# Reshaping a nanobody against the Shedu protein SduA

The target, a bacterial Shedu protein SduA C-terminal domain-containing protein: MKQFLKFHFNPILCHQQLDEFRYLMQSREFLSEFDDILPFFKQRHQLSALVGSYHAKIIRPDIIAFEYDIFGDLKIDLVVGYSVTNAYCFIEFEDATANSIFVSKAGKSTPEWSPRFERGFNQIVDWFWKLNDFEKTDDFENRFNSRSIDYTGLLIIGRNEHLERREKKRLQWRQKNLVVNYRHITCITFDELYQTLLRRLVQYQFVSQEDN

The starting nanobody, numbered sequentially rather than by an antibody scheme: QVQLVESGGGLVQAGGSLRLSCAVSGRTFNIHMTGWFRQAPGKEREFVATIYRRTGVILYADSVKGRFTISRDTAKNMVFLQMNSLKIEDTALYYCAVAIAVKDPDTGELVGIAYWGQGTQVTVSS

Co-folded model of the target and the binder:
């Protein structure tokens, strides 16, 4: 049985966990999905909920789940939601290594997309397929309290150190131009994740004291 | 209770420099983050630069990176913003802000509360 956990966002604890993430990345060149990354995020609910900020309508996350089974045959590493907007971010973690996104082949000047990247990307495509296929069912409504949700997909993979300027542009182009069920899939490195979450957390800490 | 007073604003020609100062007083023990924000007429307040107290991690908005420098003097409870190579689009009311950690009496967990100064005007002319 899989359940969404109710969640109260705490920016102070979130900053502590985000700083632990910075330290992990600085202390380790290679991070494995199963041994390092997934256990790290599963123990750090505030940091994990902040990852949901990649959906513009998740302005104060209140729903989280790890290893969430969707419709009996697919698993999502991390789900973050905001019940007020019925918005969800579906996250796939992969390895943070030199060859996680692109691999070089002998005699070729242009690196190729890695098998690990294609597998992670295709998992999110399959999530979108299942969500679309089940959207009008009672099971979908029981899970999400609606027969429609506002969602996005996020693949987190690799490190900036091994991503040349050309390869970063190739990744950005793919993200911008591939559309699955009218949605883009965001693909970022763990280093980019940290920098973005630091900015998002600043916004969460200073949002609308003037709004009373 | 924390009180913030900004100073150093004014009129400057494009390409010029200004240094903003923020004096922080009151209960400063629980400050965990300090920053500068700005608001141009008819626009939303935007982030400019922040510094985390414990880690010293600094973040700049992309629009000011390489031109602006945040710094602090912890002994004097001062935060500074050095603004170089000023552009007309930097014209705004500049706010100093702090985030204070307080304990939620119901849960015992730390939460953040923001305090803002009244702002200091920076006007960049051609």
């Amino acid at each position: 049985m899989k359940q969404f956990l109710k969640f109260h966002f705490n920016p102070i604890l979130c900053h502590q966990q985000l700083d632990e993430f910075r330290y992990l990345m600085q202390s380790r060149e290679f991070l494995s999905e199963f041994d390092d990354i997934l256990p790290f995020f599963k123990q750090r609910h505030q940091l994990s909920a902040l990852v949901g900020s990649y959906h513009a309508k998740i302005i104060r996350p209140d729903i989280i789940a790890f290893e969430y089974d969707i419709f009996g045959d697919l698993k999502i590493d991390l789900v973050v939601g905001y019940s007020v907007t019925n918005a969800y971010c579906f996250i796939e973690f992969e390895d943070a290594t030199a060859n996680s996104i692109f691999v070089s082949k002998a005699g070729k000047s242009t690196p190729e997309w890695s098998p690990r990247f294609e597998r992670g990307f295709n998992q999110i495509v399959d999530w979108f397929w299942k969500l679309n296929d089940f959207e009008k069912t009672d099971d979908f409504e029981n899970r999400f309290n609606s027969r429609s949700i506002d969602y996005t997909g996020l693949l987190i993979i690799g490190r900036n150190e091994h991503l040349e300027r050309r390869e970063k542009k190739r990744l950005q182009w793919r993200q911008k131009n591939l559309v699955v069920n009218y949605r883009h899939i965001t693909c970022i490195t763990f280093d980019e994740l940290y920098q973005t979450l630091l900015r998002r957390l600043v916004q969460y800490q200073f949002v609308s004291q003037e709004d009373n | 209770q924390v009180q913030l007073v900004e100073s150093g604003g004014g009129l400057v020609q494009a390409g010029g420099s200004l240094r903003l100062s923020c004096a922080v007083s009151g209960r400063t023990f629980n400050i965990h983050m300090t920053g500068w924000f700005r608001q141009a007429p008819g626009k939303e307040r935007e982030f400019v630069a922040t510094i985390y107290r414990r880690t010293g991690v600094i973040l700049y908005a992309d629009s000011v990176k390489g031109r602006f420098t945040i710094s602090r003097d912890t002994a004097k409870n001062m935060v500074f913003l050095q603004m170089n190579s000023l552009k007309i689009e930097d014209t705004a009311l500049y706010y100093c802000a702090v985030a204070i950690a307080v304990k939620d009496p119901d849960t015992g967990e730390l939460v953040g509360i923001a305090y803002w100064g009244q702002g200091t005007q920076v006007t960049v002319s051609s």

All structures and outcomes here are computed predictions, and none has been confirmed by experiment.

## 1. M33D and L110E

The binder's Met33, in CDR1, rests on the target's Val202, Gln205 and Phe206, while Leu110, in CDR3, contacts target Ile12 and hydrogen-bonds through its backbone to Asn10. What happens if both become acidic?

Prediction: The pair is predicted to be harmful, and no reliable binding pose emerges. Charges probably sit badly against these largely nonpolar surfaces, though either swap could be responsible.

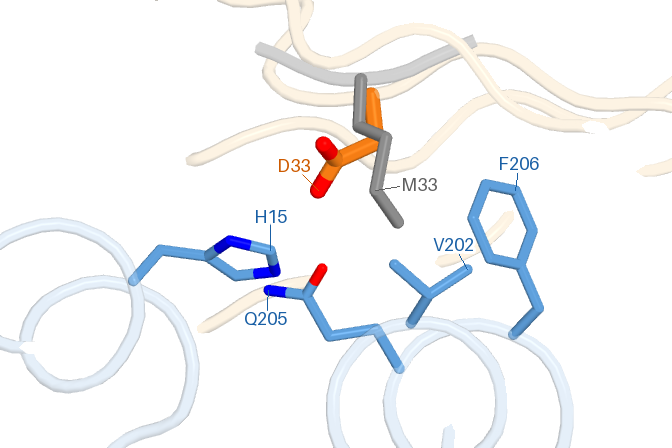
M33D near target Val202, Gln205 and Phe206, with the old side chain gray, the new one orange and target residues blue. In every panel, a dashed line is a polar contact in that particular model; the discussion ignores those that don't recur across predictions.

## 2. L59Q and V111Q

Leu59, in CDR2, lies against the target's Leu198 and Arg199, and Val111, in CDR3, only grazes target Ile12. Can glutamine stand in for both?

Prediction: The variant ranks lower, with its placement uncertain. Losing leucine's greasy contact is a plausible cause, but the swaps cannot be separated.

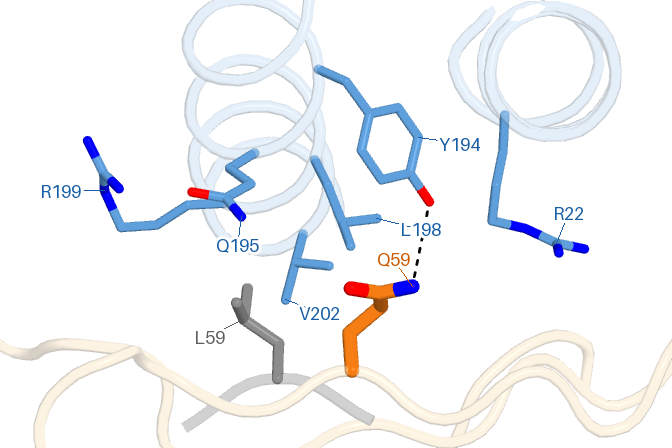
L59Q near target Leu198, Arg199 and Val202.

## 3. T50W and A101F

Thr50, in CDR2, meets target Val202, and Ala101, in CDR3, meets target Ile12. How do aromatic rings fare here?

Prediction: Predicted affinity falls, and the complex has no dependable pose. One or both rings may be too large for the space available.

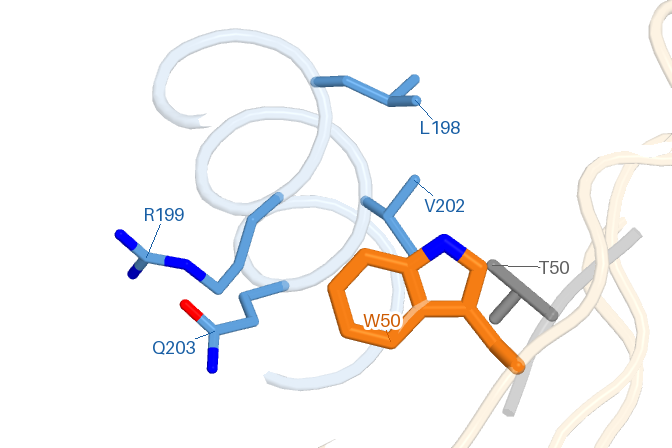
T50W near target Leu198, Val202 and Gln203.

## 4. G112L and A114M

In CDR3, Gly112 brushes target Ile12, while Ala114 contacts target Phe206 and Gln209. What do longer nonpolar side chains do?

Prediction: This is a poorer predicted binder, without a trustworthy pose, so the starting design remains the running best. The loop may need glycine's flexibility, although the contacts cannot settle that.

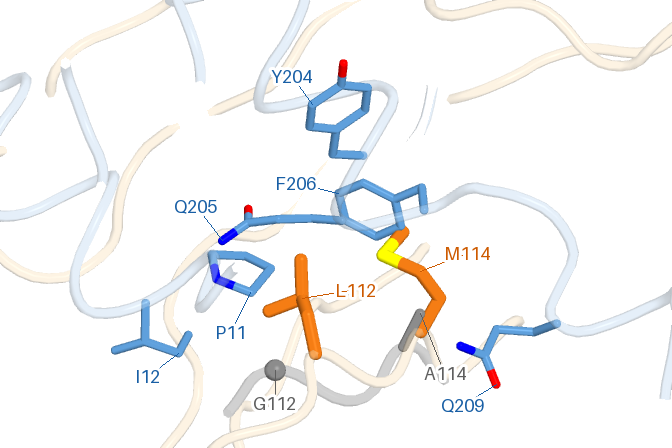
G112L and A114M, laid onto the earlier design's pose, near target Ile12, Phe206 and Gln209.

## 5. Y52F

Tyr52, in CDR2, sits against the target's His15 and Leu198. What does removing its hydroxyl do?

Prediction: The swap is predicted to be helpful and enters the running best. Phe52 keeps both contacts and adds target Val202. With these neighbours, the plain ring may settle more snugly onto the nonpolar surface.

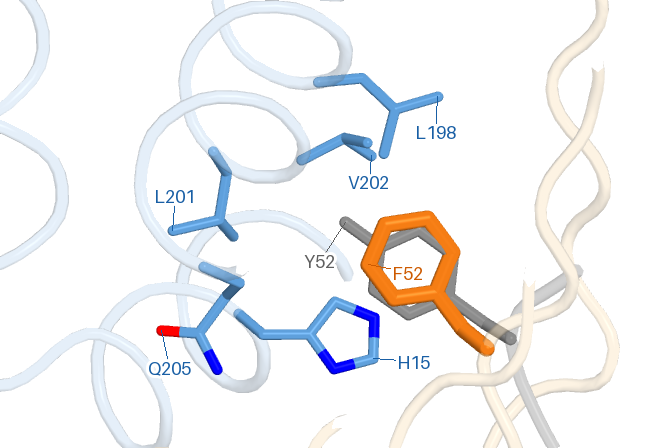
Y52F near target His15, Leu198 and Val202.

## 6. F52L

The binder's Phe52 now touches target His15, Leu198 and Val202. Can leucine do the same job?

Prediction: The swap is predicted to be harmless but no gain, so Phe52 stays. Leu52 only skims those three residues, and binder Val57 leaves target Leu198. A new contact between binder His32 and target His15 may compensate.

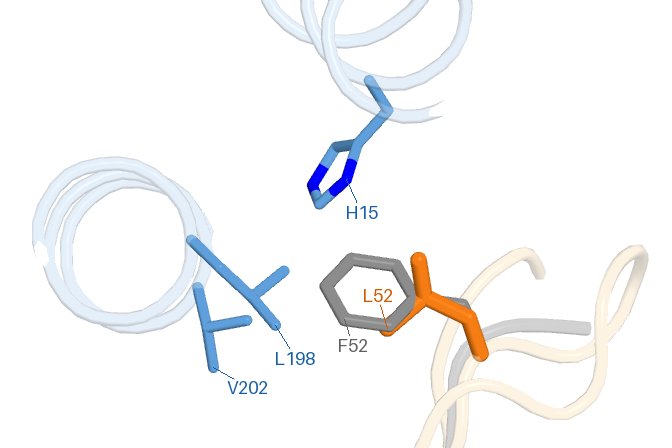
F52L near target His15, Leu198 and Val202.

## 7. L59F and A99S

Leu59 lies on target Leu198 and Arg199, and Ala99, in CDR3, on target Phe206. What follows from a ring at the first and a hydroxyl at the second?

Prediction: Predicted affinity falls sharply. Both new residues keep their partners, while binder Val57 loses target Leu198 and binder His32 gains target His15. These modest shifts hardly explain the drop. Ring bulk or a polar group beside Phe206 could be the cost.

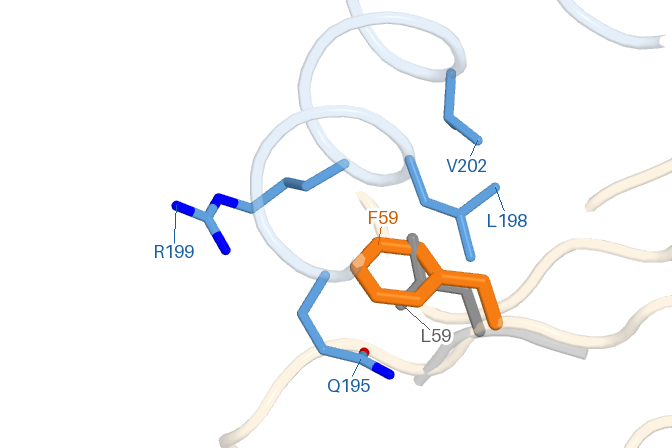
L59F near target Leu198, Arg199 and Val202.

## 8. F52V

Phe52 spans the target's His15, Leu198 and Val202. How does a short, branched side chain compare?

Prediction: It ranks lower. Val52 reaches only His15, which binder Met33 now also touches. Valine is probably too small to fill a space where leucine suffices.

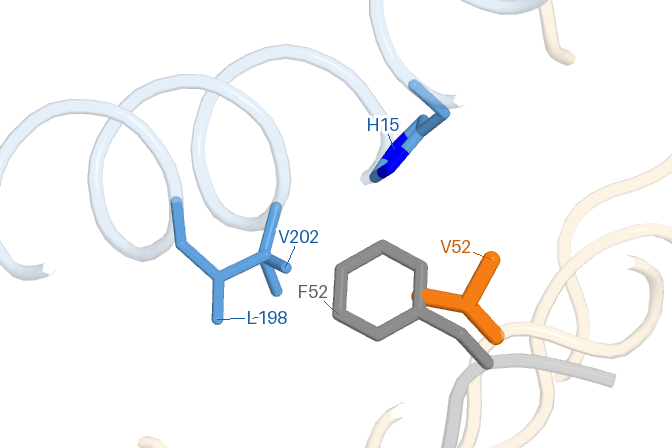
F52V near target His15, Leu198 and Val202.

## 9. F52H and V111L

Phe52 has the same three partners, while Val111 has no consistent contact with the target. What if they become histidine and leucine?

Prediction: Predicted affinity holds about level, and the running best is unchanged. The pose shifts, with His52 touching only target His15 and Leu111 reaching target Arg60. Binder Thr50 gains target Phe206, while the framework's Phe47 and Trp116 lose target Val202 and Phe206, respectively. Gains and losses may cancel.

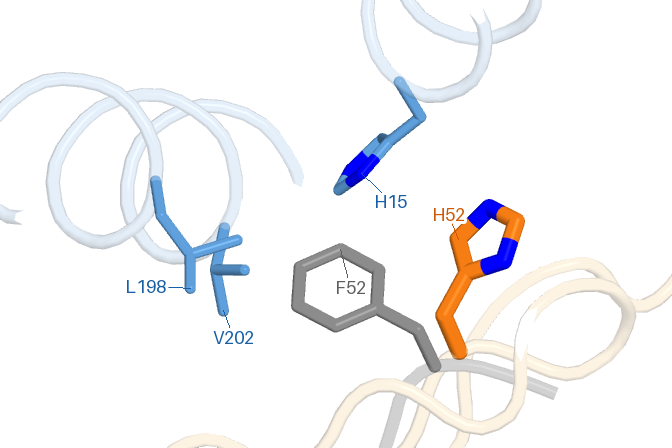
F52H near target His15, Leu198 and Val202.

## 10. M33L and F52Y

Met33 contacts target Val202, Gln205 and Phe206, and Phe52 contacts target His15, Leu198 and Val202. How does leucine at 33 combine with a return to tyrosine at 52?

Prediction: The result is a better predicted binder, and both swaps carry forward. Leu33 trades Val202 for His15, and Tyr52 now lies against target His15 and Asp19. Since phenylalanine outranks tyrosine alongside Met33, the best choice at 52 may depend on its neighbour. Leu33 is the likely source of the gain over the starting design, from which it is the only difference.

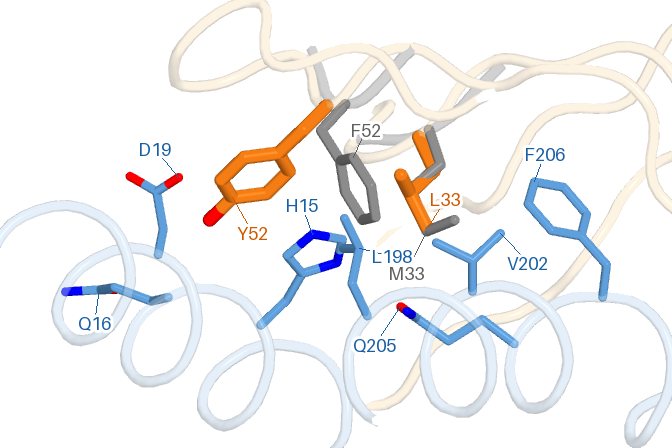
F52Y and M33L near target His15, Asp19, Gln205 and Phe206.

## 11. T50I

Thr50 rests against target Val202. What comes of swapping it for the larger, nonpolar isoleucine?

Prediction: The variant ranks far lower, and no convincing pose is found. Together with step 3, this suggests the site has little spare room or needs threonine's hydroxyl.

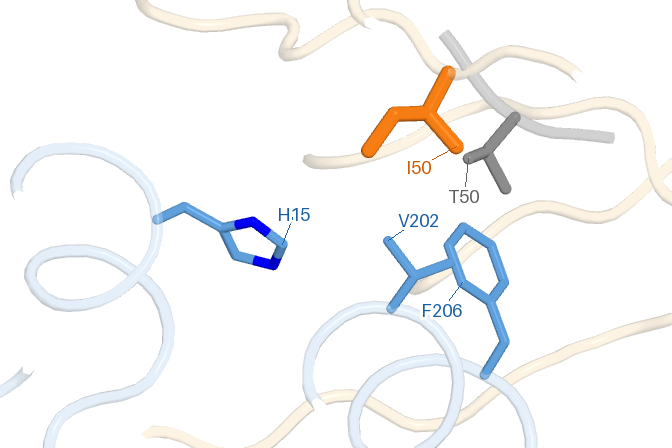
T50I near target His15, Val202 and Phe206.

## 12. T55N

Thr55, in CDR2, both nestles against target Asp19 and hydrogen-bonds to it. Can asparagine take over?

Prediction: The swap is predicted to be very harmful. Asn55 keeps the hydrogen bond but not the close packing. Binder Leu33, Leu59 and Glu109 also lose target Gln205, Val202 and His8, respectively. Threonine's compact shape may help seat the wider interface.

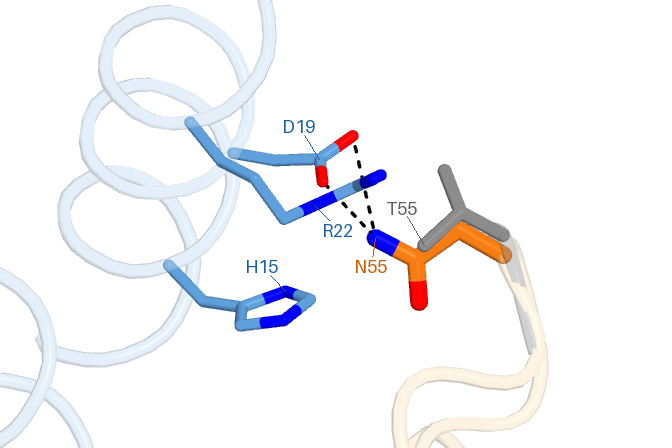
T55N near target His15, Asp19 and Arg22.

## 13. H32Y and L59Y

His32, in CDR1, touches target Ile12 and hydrogen-bonds to Gln205, while Leu59 covers target Leu198, Arg199 and Val202. How does tyrosine fare at both?

Prediction: This is a much poorer predicted binder. Tyr32 keeps histidine's contacts and adds packing against Gln205, but Tyr59 loses Val202, and binder Thr55 no longer packs against target Asp19. As in step 7, a ring at 59 may fit badly, though neither step isolates it.

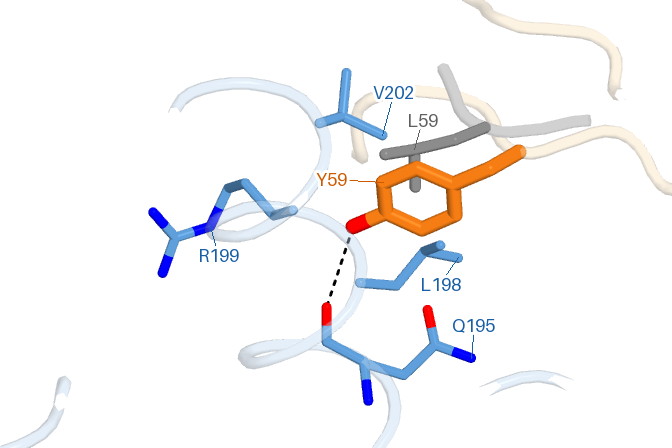
L59Y near target Leu198, Arg199 and Val202.

## 14. L33Y

Leu33 sits among the target's His15, Gln205 and Phe206. What does a hydrogen-bonding ring do there?

Prediction: Predicted affinity falls steeply, even though Tyr33 keeps those contacts, adds Val202 and hydrogen-bonds to His15 and Gln205. Binder Phe47 also gains target Gln203. However, binder His32 loses its bond to Gln205, and Thr55 and Glu109 lose their packing against target Asp19 and His8. The ring probably gains its contacts by displacing its neighbours.

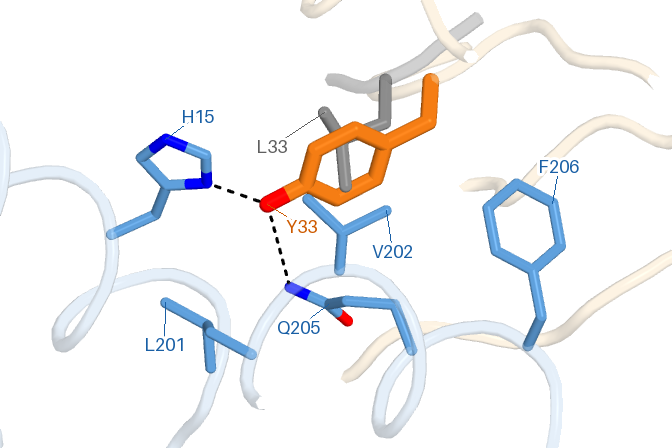
L33Y near target His15, Val202, Gln205 and Phe206.

## 15. A99V and A114L

Both CDR3 alanines touch target Phe206, and Ala114 also touches Gln209. What happens with branched nonpolar side chains in their place?

Prediction: The pair ranks higher and joins the running best. Both keep Phe206, though Leu114 gives up Gln209. Binder Thr50 gains target Phe206, Thr55 and Val57 gain target His15, and Glu109 loses target His8. The added bulk probably encloses Phe206 more fully, but neither swap can take sole credit.

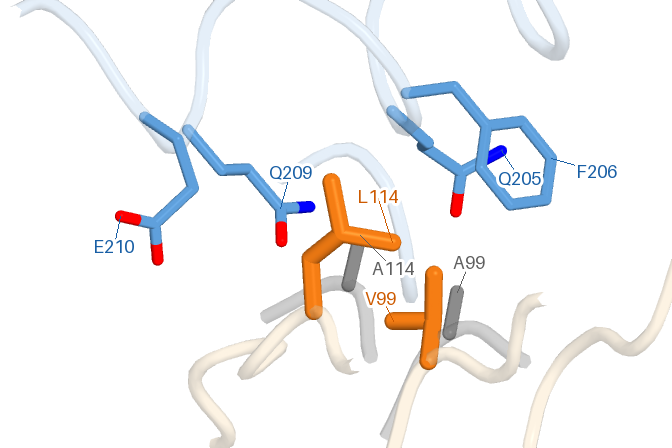
A114L and A99V near target Gln205, Phe206 and Gln209.

## What the target wants from a binder

The best design overall carries M33L, A99V and A114L. It ranks far higher than the start, and its interface is predicted with confidence.

Its sequence: QVQLVESGGGLVQAGGSLRLSCAVSGRTFNIHLTGWFRQAPGKEREFVATIYRRTGVILYADSVKGRFTISRDTAKNMVFLQMNSLKIEDTALYYCAVVIAVKDPDTGELVGILYWGQGTQVTVSS

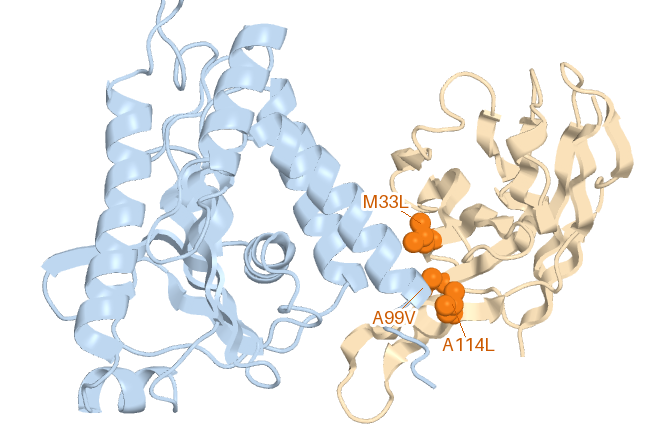
The whole final complex, with the target pale blue, the binder pale orange and side chains that differ from the start as orange spheres.

The predictions favor a close, mostly nonpolar enclosure for target Phe206. The binder builds it from Leu33, Thr50, Ala97, Val99 and Leu114, with the framework's Phe37 and Trp116. Nearby, Val57 and Leu59 cover target Leu198, and Thr50 and Leu59 cover target Val202.

Position 52 does well with a ring against target His15, although leucine is tolerated. Polar contacts complete the interface: binder His32 and Tyr52 hydrogen-bond to target Gln205, Thr55 to His15, and the backbone of Leu110 to Asn10. His32 and Leu110 also rest on target Ile12.

The predictions favor keeping threonine at 50 and 55, and avoiding tyrosine at 33 and valine at 52. Less certainly, because the evidence comes from paired swaps, they argue against charges at 33 and 110, glutamine or rings at 59, and bulk at 101 and 112. Moderate nonpolar growth around Phe206 fares well, while extra contacts that disturb their neighbours do not.